Mutating a nanobody against a DUF6968 protein

The target is a DUF6968 domain-containing protein from Sphingomonadales.

Target sequence: MKTPSDVGDIVASRIFDREDGKVSLSFHKPGPYPDPELDADPDDPPWRCFYTIAFPDGETKRSYSVGIDSIQALLLAFAGAMQALQYVGDGTPTRRPPLQWLGEDDLGLSIRHFE

Starting nanobody, numbered sequentially along the chain: QVQLQESGGGLVQAGGSLRLSCAASGGKRRIYAMAWFRQAPGKAREFAAGILWGGDYTDYEDSVKGRFTISRDNAKNTMYLQMNSLKPEDTAVYYCAATTRFLVLGLSKEEKYDYWGKGTQVTVSS

Modelled complex:
Amino acid sequence: MKTPSDVGDIVASRIFDREDGKVSLSFHKPGPYPDPELDADPDDPPWRCFYTIAFPDGETKRSYSVGIDSIQALLLAFAGAMQALQYVGDGTPTRRPPLQWLGEDDLGLSIRHFE
Amino acid sequence: QVQLQESGGGLVQAGGSLRLSCAASGGKRRIYAMAWFRQAPGKAREFAAGILWGGDYTDYEDSVKGRFTISRDNAKNTMYLQMNSLKPEDTAVYYCAATTRFLVLGLSKEEKYDYWGKGTQVTVSS
């Protein structure tokens, strides 16, 4: 990561439909996420994948997931994003209004059948 | 080395609520996930809820979905479990667990957690 605030280039995105408008989701290029005080191996830091969501009411959300490599960071970001699309916060979560993709309730972010 | 301290357990009537806390201290390693496990008398310890320490992902055992809510406060290094609509079947010792190792999805696997609290008793009377 070259700067502290740099979330990386967008590498994938999707637009969902909601009653009040469009919801956009972007995944950003995973990058190394070093912390010399906490890393067990400074030559093999964990990886971070940011994702961003924009809602029709003007709310935006930026979050990330951490993995052992770029693939795991991305897979965990899919899981985190799927929950963030459906719920507000991680505490006492309030369910967000329902979304559709291609007219379906399945948002297409699950990879269960590849097991 | 990470130390975990649970609090908030007690006796409550069925239908009532409790909030458990688990404070983490002493560690100089990244925590990647934390979870609550519970053990009823005479039964194996089972997963109740888990949370990644970054991002938005949580997971729940089916029997507690909709009644329990896991959350975290990263500034206080503390995880919470809000337990509503409690049933006598929820009676158990509740253990806080944490891992400093990376996880594949599936926060429910007990063997992935390296650090454990001493547990706090929750008793739900009928």

Every structure here, and every gain or loss in binding, is a computed estimate rather than a measurement.

1. Please excuse the basic question, but what does G55->E in CDR2 do to affinity for the target? It sharply reduces the predicted affinity. G55 only grazes the target's strand residues Y51, S63 and Y64, and the mutant has no reliable docked structure. A long, charged side chain may fit poorly so near these strands. The starting design remains the current lead.

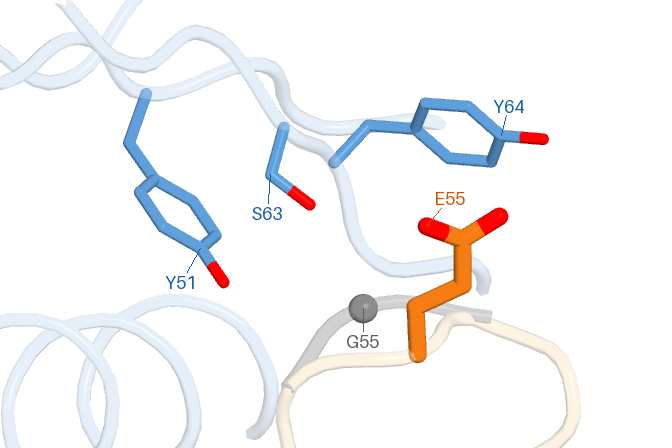
G55->E beside target Y51, S63 and Y64, with the old side chain gray, the new one orange and target residues blue. Only one of the repeated predictions is pictured each time, with dashes for its possible hydrogen bonds; some don't hold up in repeat predictions, and the text doesn't count them.

2. Does Y32->N in CDR1 make the association less stable? Yes, far less stable in the prediction, so it is dropped. Y32 just brushes target V66, yet with asparagine the nanobody cannot be placed with confidence. The ring may provide bulk or loop support that a small amide cannot.

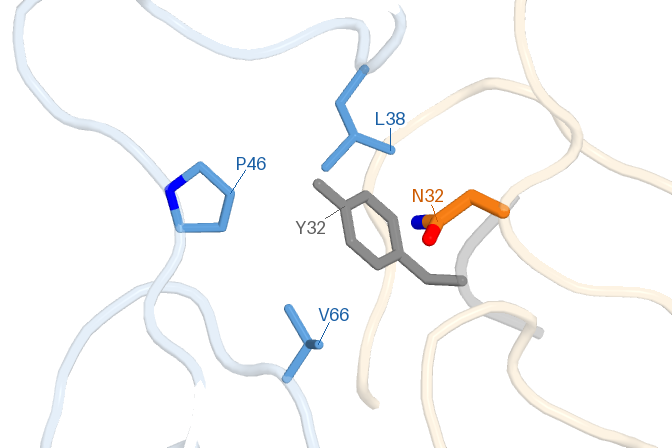
Y32->N near target L38, P46 and V66.

3. If the Y32->W mutant were made, would it lose grip on the target? No, its grip is expected to tighten, and it becomes the current lead. Where tyrosine skims V66, tryptophan lies against target P46, V66, G67 and I68, a nonpolar patch that plausibly suits the larger ring. The nanobody shifts: its F102 no longer holds that patch, and its D56 loses a hydrogen bond to target Y51 and contact with G80 and A84.

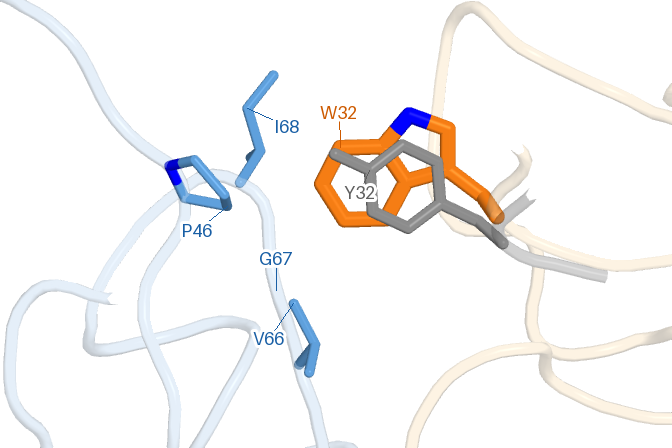
Y32->W with target P46, V66, G67 and I68.

4. What do R30->I in CDR1, with F102->M and L105->Y in CDR3, do to affinity? They cut predicted affinity heavily and are discarded. In the current lead, R30 forms a salt bridge with target D39 and touches P46, F102 has no lasting contact, and L105 rests on the target's helix at L76. Isoleucine cannot keep that salt bridge, but the mutant yields no trustworthy complex and no single mutation can be blamed.

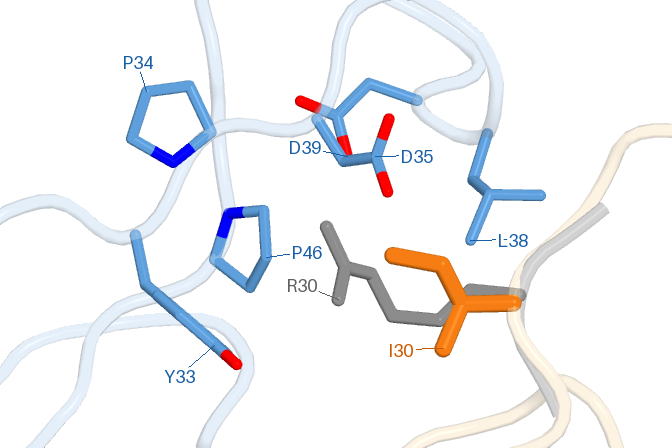
R30->I, overlaid on the earlier design's pose, near target Y33, D35, L38, D39 and P46.

5. Does F102->L alone destabilize the association? Yes, the modelled association weakens, and F102 stays. Leucine reaches target I68, where phenylalanine has no steady partner. As the nanobody shifts, its D56 regains the hydrogen bond to target Y51 and its V104 meets Q72, while its W32 slips off G67. These mostly added contacts do not explain the decline.

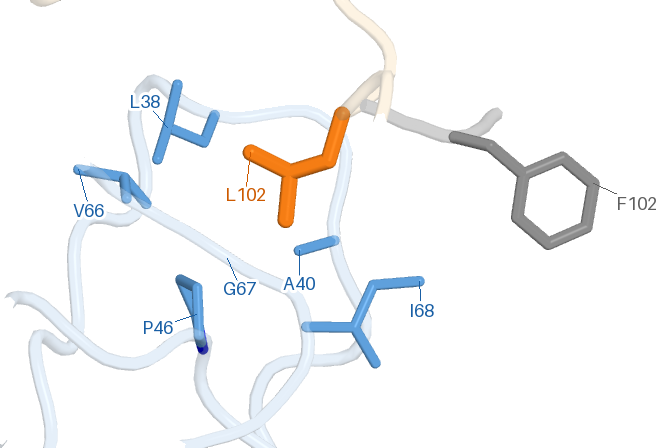
F102->L among target L38, P46, V66, G67 and I68.

6. Would a G55->N mutant lose its grip? Yes, its predicted grip loosens greatly, so glycine is retained. G55 sits at the edge of target S63 and Y64, and asparagine leaves no dependable binding geometry. Since this neutral residue fares like glutamate, size or backbone shape may matter more than charge.

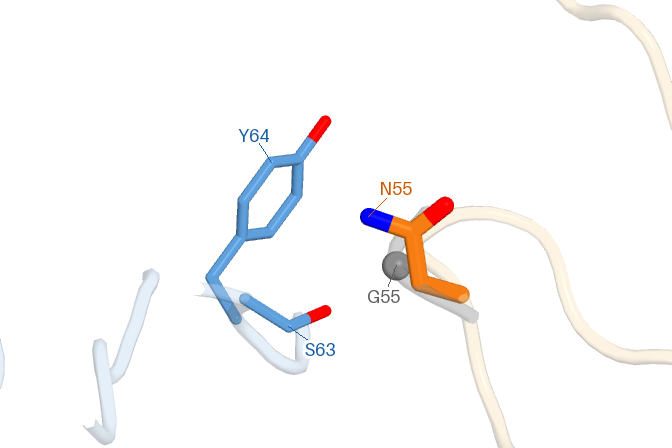
G55->N next to target S63 and Y64.

7. How does affinity respond to G55->S and Y57->F in CDR2, plus L103->E in CDR3? It falls steeply in the calculation, and none is kept. Beforehand, Y57 lies on target helix residues A79 and Q83, and the L103 backbone hydrogen-bonds to target Q72. No convincing complex emerges afterward. The earlier mutants make position 55 a suspect, though the other mutations may contribute.

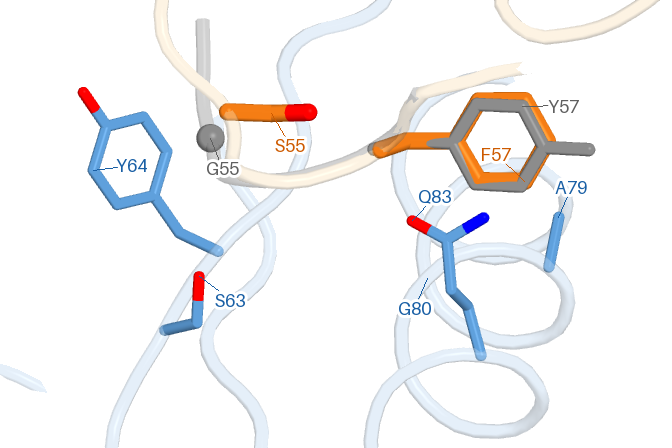
Y57->F and G55->S, overlaid on the earlier design's pose, near target S63, Y64, A79, G80 and Q83.

8. Do W32->N, G55->Y and L103->N make the association less stable? Yes, it is computed to be much less stable, and the current lead stands. The mutant strips away the ring covering the target's P46 and V66 patch, adds bulk beside S63 and Y64, and alters the residue whose backbone bonds to Q72. Its placement is uncertain, and the three effects cannot be separated.

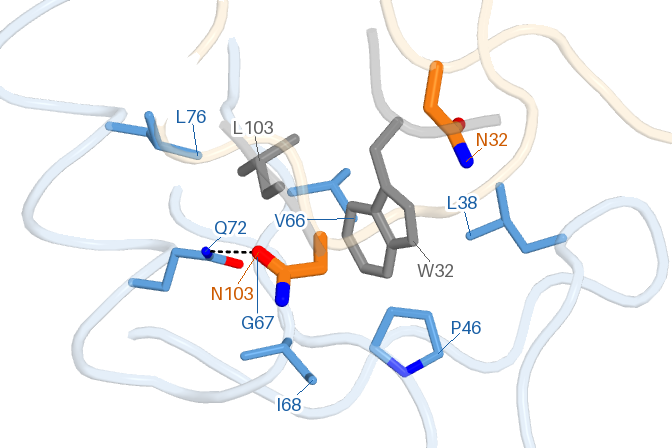
W32->N and L103->N with target P46, V66, I68, Q72 and L76.

9. If F102->P were made, would the nanobody lose grip? No, a tighter grip is predicted, and this becomes the current lead. Proline settles against target I68, adding a contact that phenylalanine lacks. Leucine reaches I68 too, without benefit, so the gain may come from proline stiffening CDR3 in a useful shape.

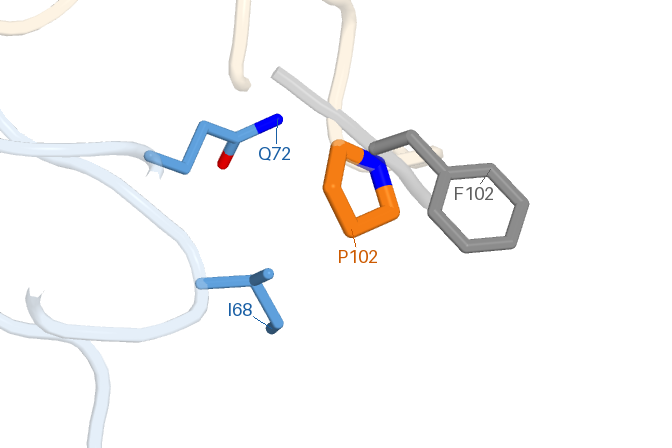
F102->P beside target I68 and Q72.

10. What do W32->F, Y57->L and L105->M do to affinity? They reduce predicted affinity and are not carried forward. F32 keeps target P46 and V66 but misses G67 and I68. L57 still touches A79 and Q83, while M105 keeps L76 and trades F114 for Q72. The nanobody's R30 and G55 gain hydrogen bonds to the target backbone, and its framework T69 loses one. The smaller ring could be responsible, but it is not tested alone.

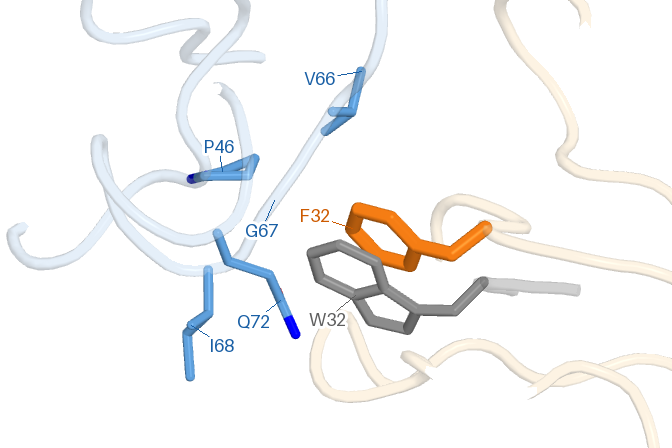
W32->F with target P46, V66, G67, I68 and Q72.

11. Is the association less stable with K28->N in CDR1, P102->D and L105->M? Yes, modelled stability drops, and all three are set aside. K28 grazes target E37 and L38, while N28 grazes only L38. D102 still meets target I68, but brings a charge to a nonpolar neighbor. M105 gives up leucine's contacts with target L76 and F114, and the nanobody's R30 leaves L38. Any of these could matter.

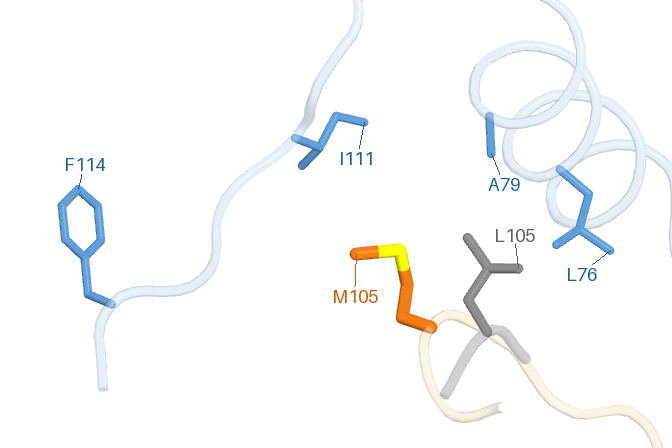
L105->M near target L76, A79, I111 and F114.

12. Would Y57->N loosen the nanobody's grip? Yes, the expected grip loosens, and the current lead is unchanged. Asparagine exchanges the ring's contacts with target A79 and Q83 for hydrogen bonds to S65 and the L76 backbone. The nanobody's D56 also loses its salt bridge to target K61. In this setting, the new bonds apparently do not repay those losses.

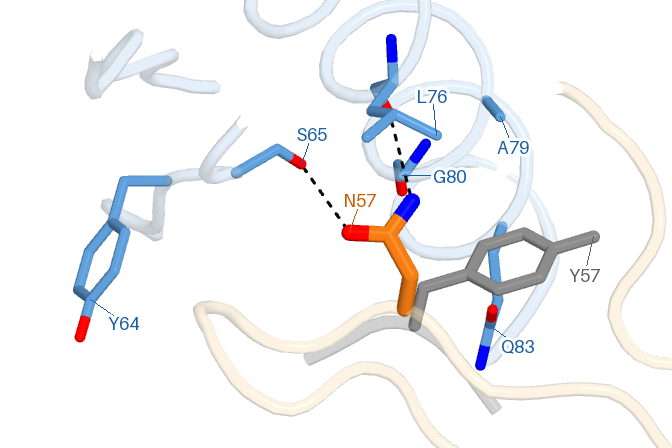
Y57->N among target S65, L76, A79, G80 and Q83.

13. What does reverting W32->Y do to affinity? It lowers the computed affinity, so tryptophan stays. Tyrosine covers target P46 and V66 but not G67 or I68, and the surrounding hydrogen bonds change as in mutant 10. This supports the idea that tryptophan's wider reach helps in this arrangement.

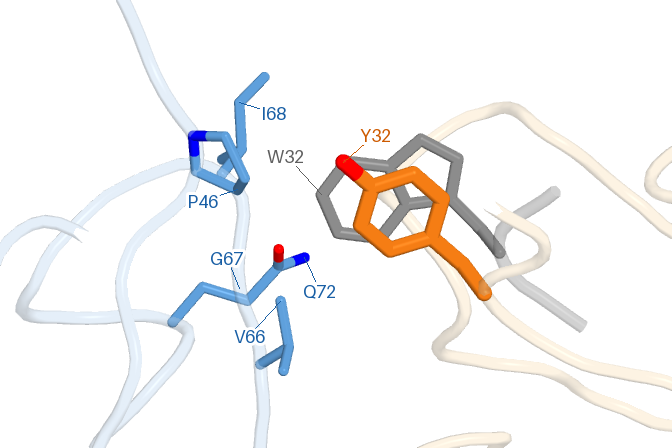
W32->Y with target P46, V66, G67, I68 and Q72.

14. Do R30->F, P102->K and L105->F destabilize the association? Yes, severely according to the prediction, and they are dropped. They remove the arginine paired with target D39, put a long, charged residue in place of the proline against I68, and enlarge the side chain on L76 and F114. With no credible docked structure, the cause remains unresolved.

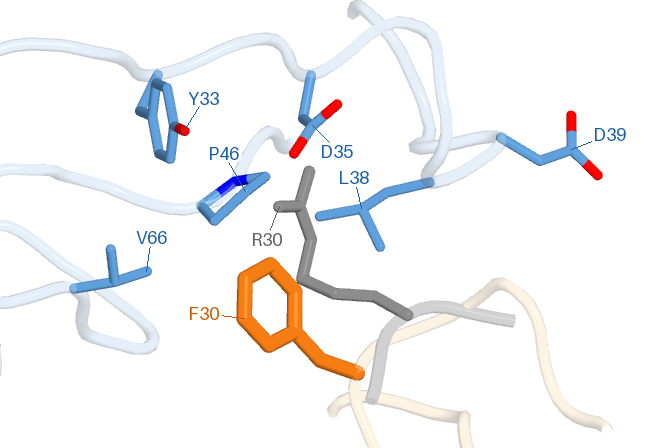
R30->F near target Y33, D35, L38, D39 and P46.

15. If Y57->Q were made, would grip be lost? Yes, the predicted grip weakens, and Y57 is kept. Glutamine touches target A79 and G80 instead of A79 and Q83, without asparagine's hydrogen bonds, and the nanobody's T69 loses its bond to the target G91 backbone. A flexible amide may cover this helix less well than a ring.

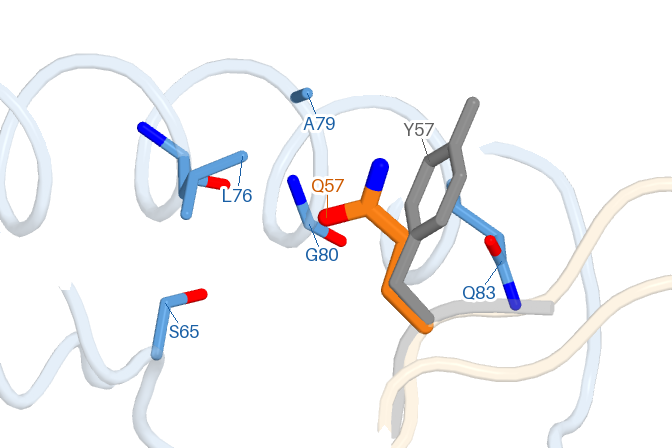
Y57->Q with target S65, L76, A79, G80 and Q83.

16. What happens to affinity with G54->M, G55->V and T58->H, all in CDR2? Predicted affinity declines, and the current lead holds. M54 goes beyond glycine's glancing contacts to lean on target V66 and pair backbones with it. V55 swaps a hydrogen bond to Y64 for contact with Y51, S65 and L76, and H58 adds side-chain interactions to the backbone bond with Q83. However, the nanobody's R30 and W32 both leave target P46, and its D56 separates from K61. Position 55 can evidently hold a side chain here, but the added bulk may displace useful contacts.

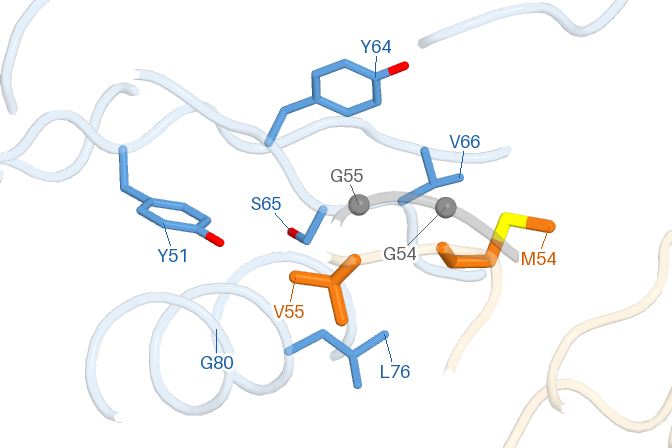
G55->V and G54->M near target Y51, Y64, S65, V66 and L76.

17. Does Y57->E make the association less stable? Yes, far less stable in the model, so it is discarded. The ring on target A79 and Q83 is gone, and no well-defined complex forms. Because similarly sized glutamine costs less, negative charge against this largely nonpolar helix face is a likely problem.

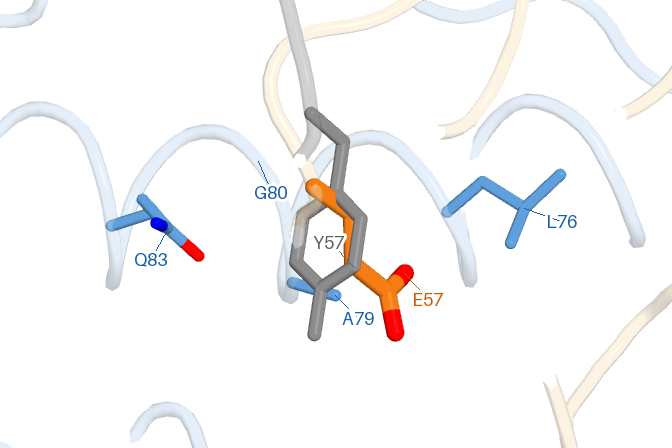
Y57->E near target L76, A79, G80 and Q83.

18. Would a mutant combining W32->Y, W53->L in CDR2 and Y57->N lose grip? No, its predicted grip tightens greatly, and it becomes the current lead. L53 nestles against target Y64 and V66, where W53 has no stable contact. Y32 keeps P46 and V66, gives up G67 and I68, and hydrogen-bonds to D35. N57 leaves A79 and Q83 to bond with S65 and the L76 backbone. As the nanobody shifts, its R30 moves from target L38, D39 and P46 to bond with the Y33 and P34 backbone. W32->Y and Y57->N each hurt alone, so leucine may permit a fit that suits them, although W53->L is never tested by itself.

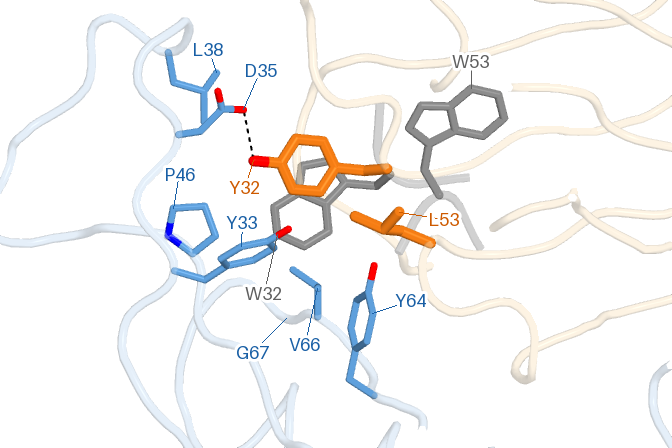
W32->Y and W53->L with target D35, P46, Y64 and V66.

Mutant 18 is the best overall and is predicted to bind far better than the starting design. It carries W53->L, Y57->N and F102->P, with position 32 back at tyrosine.

Final sequence: QVQLQESGGGLVQAGGSLRLSCAASGGKRRIYAMAWFRQAPGKAREFAAGILLGGDNTDYEDSVKGRFTISRDNAKNTMYLQMNSLKPEDTAVYYCAATTRPLVLGLSKEEKYDYWGKGTQVTVSS

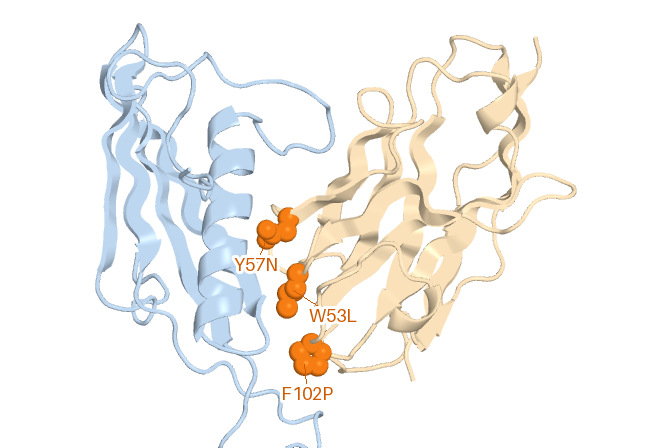
The final complex, with the target pale blue, the nanobody pale orange and side chains that differ from the start as orange spheres.

What does this target want from a binder? The predictions favor an aromatic ring at nanobody position 32 over target P46 and V66, and proline at 102 against I68. They favor L53 on the strand at Y64 and V66 together with Y32 and N57, which hydrogen-bond to target D35 and to S65 and L76, respectively. Without L53, tryptophan at 32 and tyrosine at 57 do better.

The best model also keeps the nanobody's R30 bonded to the target's Y33 and P34 backbone, L52 on target L76, and D56 paired with target K61, Y51 and S63, though none is tested alone. The predictions argue against replacing G55, placing asparagine at 32 or glutamate at 57, and assuming that extra contacts always help.